Side-chain substitutions in a nanobody against a four-helix bundle protein

The target, a four-helix bundle protein from the Bacteroidota/Chlorobiota group, possibly one domain of a longer chain: MNSFEDLEVWKHCRLYRIAIRETLKTFPREEKYLLIDQLARCSRSVTANIAEGHGRFHYADNLKFCRNARGSLNETLDHLICANDENIITTEKLNELRTSYENCFRLLNGYIAYLKTRLDQSKG

The starting nanobody: EVQLVESGGGLVQPGGSLRLSCAASGGTFSYAAIGWFRQAPGKEREFVAAIFWGSGSTAYADSVKGRFTISADNSKNTAYLQMNSLKPEDTAVYYCAKMESEENIDWGQGTLVTVSS

Residues are numbered sequentially along each chain, without an antibody numbering scheme. All structures and effects described here are computed predictions, untested by experiment.

The site centers on the target's helical surface from Asn103 to Gln121. In the starting design, Tyr31 of the binder's CDR1 loop lies against target Asn103, Arg106 and Leu107. Binder Phe47 in the framework and Ala50, Phe52 and Ala59 in CDR2 gather around target Tyr114, while Glu102 in CDR3 forms salt bridges with target Arg67 and Arg70. The target's acidic Asp6 and Glu8 border CDR2. Each mutant is compared with the parent, meaning the best design so far.

1. The mutant A32Y/W53G/M99L ranks far higher than the starting design. Binder Ala32 has no stable contact, whereas Tyr32 lies against target Arg106 and hydrogen-bonds to it. Binder Leu99 trades methionine's contact with target Thr117 for one with Tyr114, whose ring suits a nonpolar partner. Position 53 only grazes the target as either tryptophan or glycine. Elsewhere, binder Tyr31 gains contact with target His12 and a backbone hydrogen bond with Leu107, while binder Ala50 leaves target Tyr114. The new packing plausibly explains the gain, though no single substitution can be credited. This mutant becomes the parent.

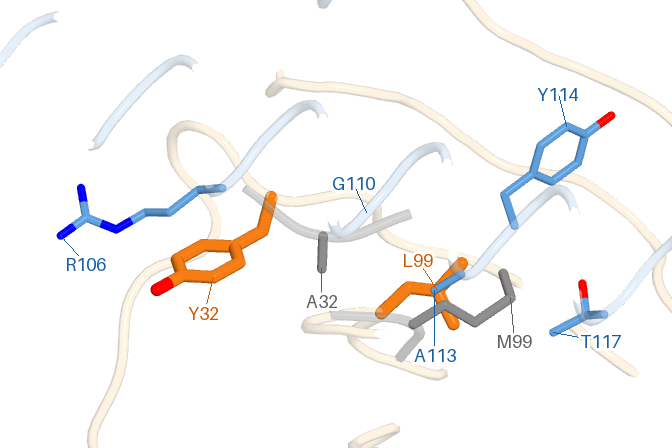
M99L and A32Y near target Arg106, Tyr114 and Thr117, with old side chains in gray, new ones in orange and target residues in blue. These views use one predicted model apiece and draw its polar contacts as dashes; the text goes by what most predictions agree on, which may be fewer bonds.

2. With Y32E, F52T and S55R, predicted binding is greatly reduced. The complex cannot be modelled reliably, so only the old contacts offer clues. The binder gives up two rings, one against target Arg106 and one against target Tyr111 and Tyr114. Glutamate could in principle pair with the arginine, but any such attraction appears insufficient here.

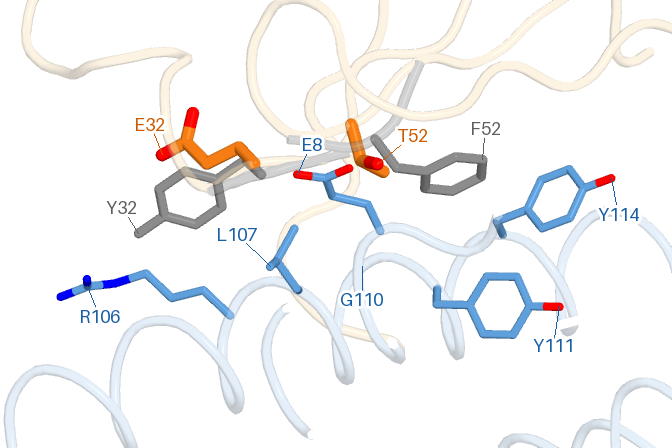
F52T and Y32E, superimposed on the parent's pose, near target Arg106, Tyr111 and Tyr114.

3. S55R alone leaves predicted binding essentially unchanged. Binder Ser55 only brushes target Glu8, whereas arginine rests against it and forms a salt bridge. The cost of desolvating and ordering a long charged side chain may cancel that attraction. The substitution is not kept, and its neutrality points to Y32E, F52T or both as the problem in mutant 2.

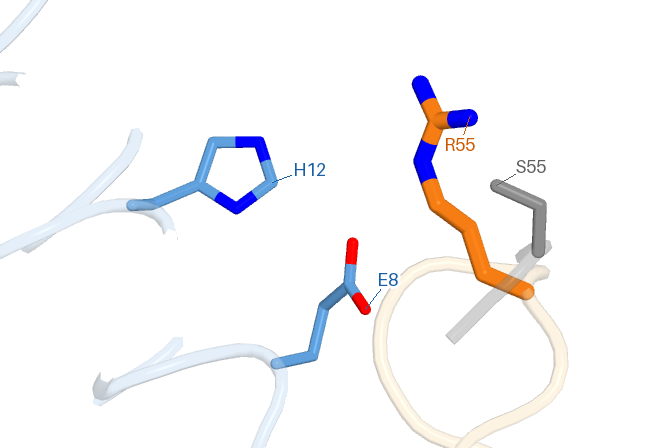
S55R beside target Glu8 and His12.

4. Y31K scores about level with the parent. The lysine keeps contact with target Arg106 and makes a backbone hydrogen bond to it, but lacks tyrosine's contacts with target His12, Asn103 and Leu107. Binder Tyr32 also loses its hydrogen bond. The contacts do not explain why these losses cost so little, and the parent retains Tyr31.

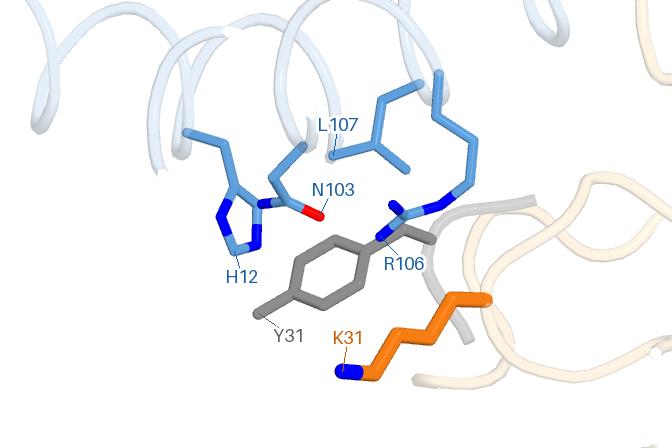
Y31K among target His12, Asn103, Arg106 and Leu107.

5. E100N is expected to enhance affinity, and the mutant becomes the parent. Both glutamate and asparagine at this CDR3 position merely skim target Asn109 and Gly110, so no new contact accounts for the gain. One possibility is that a neutral amide is easier to place near the interface than an unpaired charge.

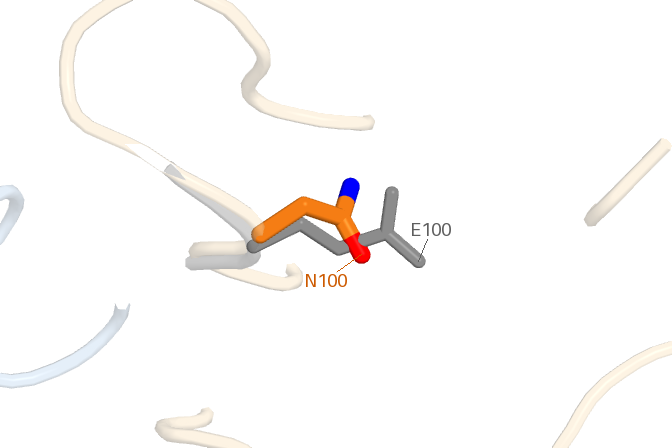
E100N in the binder, with no target residue near enough to be drawn.

6. Combining Y31Q with S101Q gives a mutant that ranks far lower. In the parent, Tyr31 spans target His12, Asn103, Arg106 and Leu107, and binder Ser101 sits against target Asn109. The mutant has no dependable predicted pose. Lost ring packing or crowding at position 101 could be responsible, although the tolerance of Y31K cautions against blaming the ring alone.

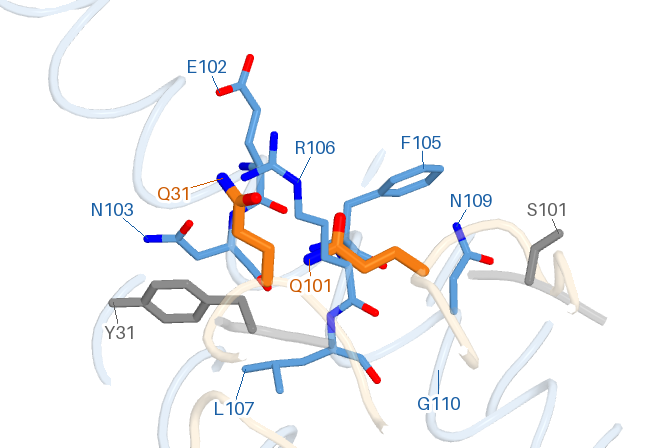
Y31Q and S101Q, overlaid on the parent's pose, near target Asn103, Arg106, Leu107 and Asn109.

7. N104D makes no appreciable difference to predicted binding and is not retained. Neither side chain at this CDR3 position holds a lasting contact with the target, so the added charge probably has nothing to pair with.

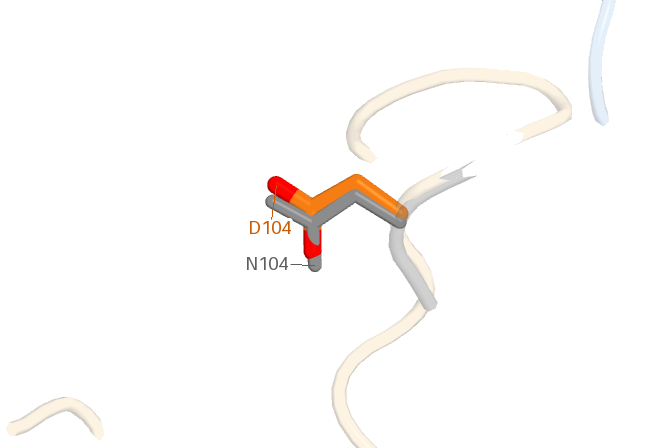
N104D in the binder, with no target residue within drawing range.

8. The pair Y31F/L99V scores far below the parent. Both changes look conservative, yet no trustworthy complex emerges. Phenylalanine removes only the hydroxyl of binder Tyr31, while valine is shorter than leucine and may fail to reach target Tyr114. The two effects cannot be separated.

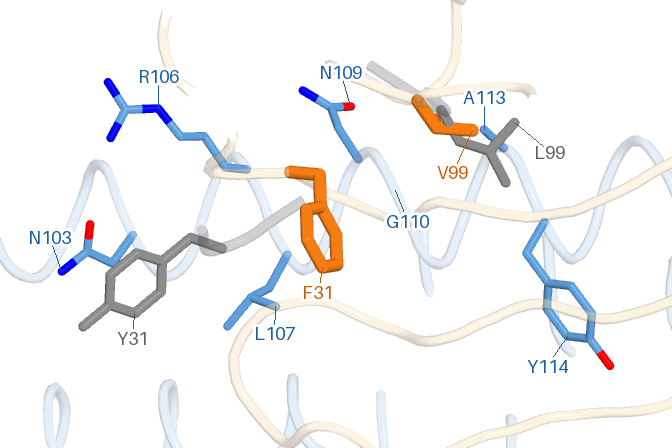
Y31F and L99V, placed on the parent's pose, near target Asn103, Leu107 and Tyr114.

9. Together, F52G, G56L and I105L are expected to reduce affinity sharply. The mutant's placement is uncertain, but glycine removes the ring that meets target Tyr111 and Tyr114. Binder Gly56 and Ile105 only graze target Glu8 and Thr117, respectively. The missing ring is therefore the likeliest cause, though changing two CDR2 positions to or from glycine may also reshape the loop.

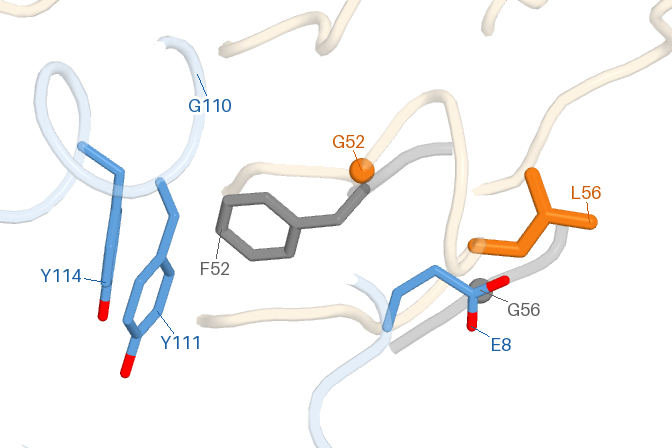
F52G and G56L, superimposed on the parent's pose, near target Glu8, Tyr111 and Tyr114.

10. Y31K with S57T ranks lower than the parent. This time binder Lys31 hydrogen-bonds to target His12 and touches Asn103, giving up Arg106 and Leu107. Binder Tyr32 again loses its hydrogen bond, while Thr57 gains one to the backbone of target Asp6, which serine only brushes. Since Y31K is neutral in an earlier parent, the cost may come from threonine or from the combination. New hydrogen bonds do not guarantee a better design.

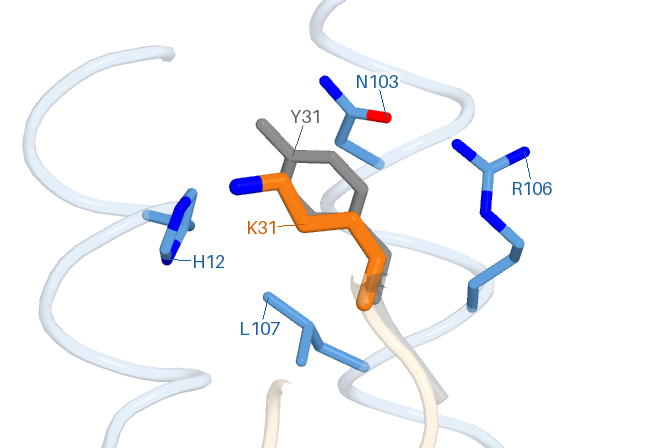
Y31K beside target His12, Asn103, Arg106 and Leu107.

11. Predicted binding is much reduced by Y32S with L99W, and the new contacts cannot be assigned with confidence. Serine is probably too short to cover target Arg106 as tyrosine does, and tryptophan may be too bulky for leucine's place beside target Tyr114. Either could account for the loss.

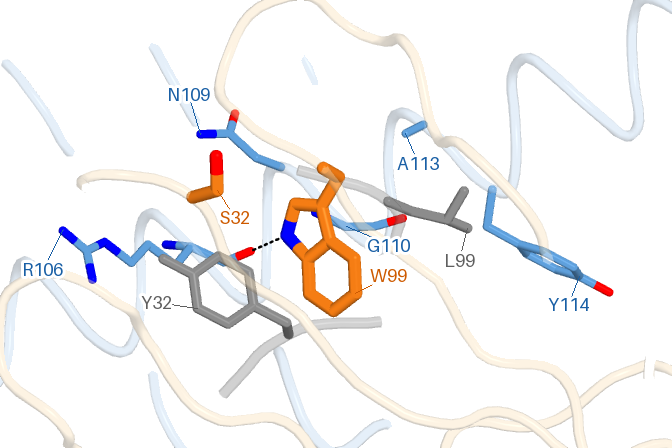
L99W and Y32S, overlaid on the parent's pose, near target Arg106, Ala113 and Tyr114.

12. The mutant Y31W/F52I/S57I scores below the parent. Binder Trp31 keeps target His12, Asn103 and Leu107 but loses Arg106 and the backbone hydrogen bond, and binder Tyr32 loses its hydrogen bond too. Binder Ile52 still meets target Tyr111 and Tyr114, Ile57 rests on target Asp6, and binder Leu99 adds target Ala113. Fit may matter more than contact alone: isoleucine offers the tyrosines no flat aromatic face and is a poor partner for aspartate.

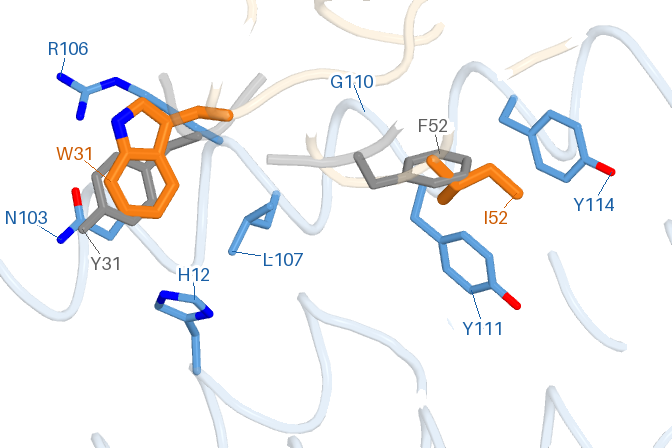
Y31W and F52I near target His12, Leu107, Tyr111 and Tyr114.

13. Y32P with S101I ranks far lower, and no reliable binding arrangement is found. Proline removes the aromatic ring against target Arg106 and restricts the CDR1 backbone. Isoleucine puts a branched, nonpolar group where serine meets the polar target Asn109. Both are plausible liabilities.

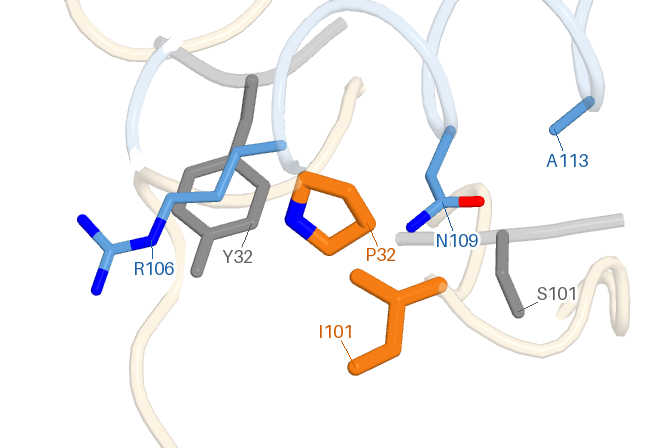
Y32P and S101I, placed on the parent's pose, near target Arg106, Asn109 and Ala113.

14. With Y32H, predicted binding is about unchanged. Histidine still lies against target Arg106 but makes no hydrogen bond to it. This suggests that a flat ring against the arginine matters more than the bond, whose loss is also tolerated in mutant 4. The parent keeps Tyr32.

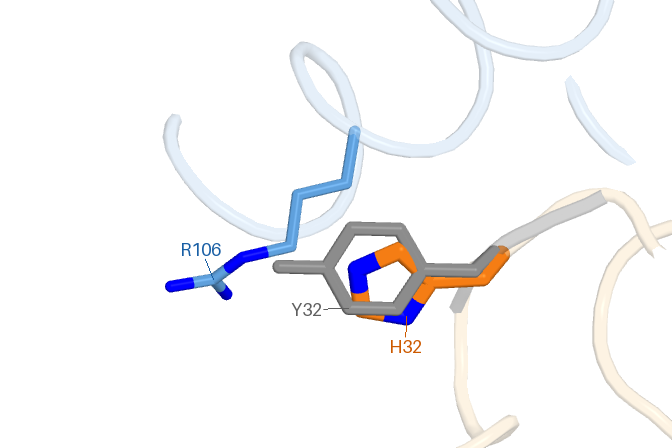
Y32H beside target Arg106.

15. G56S with S101N scores above the parent, and both substitutions are carried forward. Binder Asn101 preserves serine's contact with target Asn109, a reasonable polar match, while binder Ser56 has no persistent contact. Nearby, binder Ser55 now settles against target Glu8, and binder Glu102 against target Arg67. Small adjustments of the two loops may explain the gain, but neither substitution is tested alone.

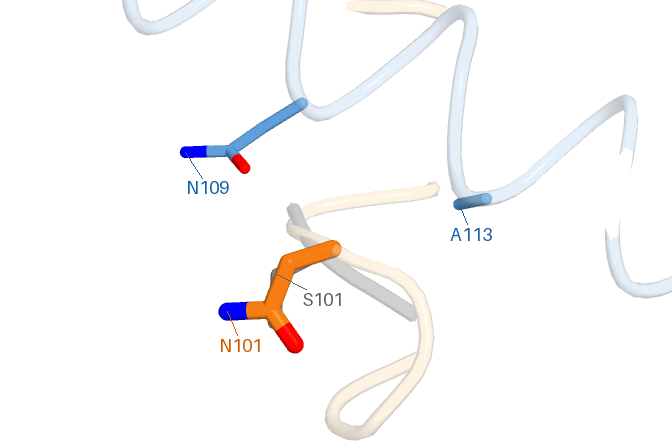
S101N near target Asn109 and Ala113.

16. The combination Y32P/S55E/L99Y is expected to reduce affinity greatly. Binder Tyr99 spreads over target Gly110, Ala113, Tyr114 and Thr117. Binder Ala50 regains target Tyr114, and binder Ser56 hydrogen-bonds to the backbone of target Asp6. However, binder Pro32 loses target Arg106, and binder Tyr31 loses target Asn103, Arg106 and its backbone bond with Leu107. Binder Glu55 leaves target Glu8, perhaps through charge repulsion. The added contacts apparently cannot offset these losses.

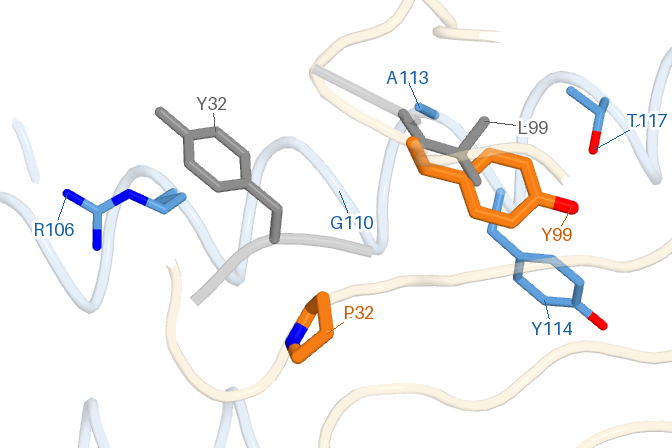
L99Y and Y32P near target Arg106, Gly110, Ala113, Tyr114 and Thr117.

The best design is mutant 15, which carries A32Y, W53G, G56S, M99L, E100N and S101N. It ranks far higher than the starting design, and its interface is predicted with confidence.

Its sequence: EVQLVESGGGLVQPGGSLRLSCAASGGTFSYYAIGWFRQAPGKEREFVAAIFGGSSSTAYADSVKGRFTISADNSKNTAYLQMNSLKPEDTAVYYCAKLNNEENIDWGQGTLVTVSS

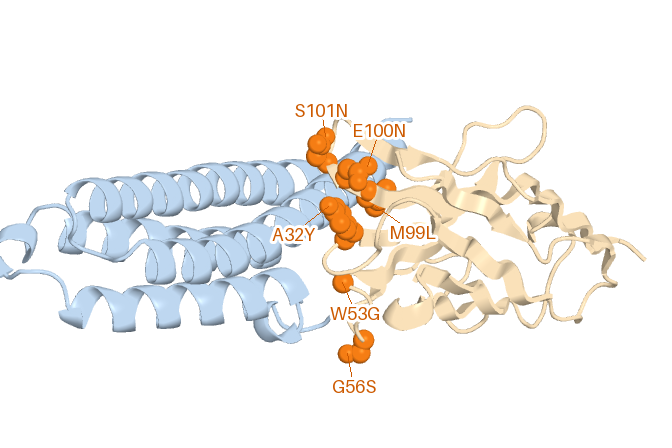
The final complex, with the target in pale blue, the binder in pale orange and side chains that differ from the start as orange spheres.

The predictions favor a binder that covers two patches on the target helix. Around target Arg106 and Leu107, they favor a flat ring at binder position 32, either tyrosine or histidine, next to Tyr31, where lysine is tolerated as a lone substitution. Around target Tyr111 and Tyr114, they favor an aromatic Phe52 and a medium-sized, nonpolar Leu99 in the binder. The binder's framework Phe37 and Phe47 and its salt-bridging Glu102 also carry the interface, although they are never varied. At the margin, the preferred binder residues are compact, neutral and polar: asparagine at 100, and asparagine at 101 together with serine at 56.

The changes to avoid are inferred from combined substitutions and so are less certain. They are loss of the aromatic ring at binder position 32 or 52, valine or a large aromatic residue at 99, glutamine or isoleucine at 101, and an acidic side chain at 55 facing target Glu8.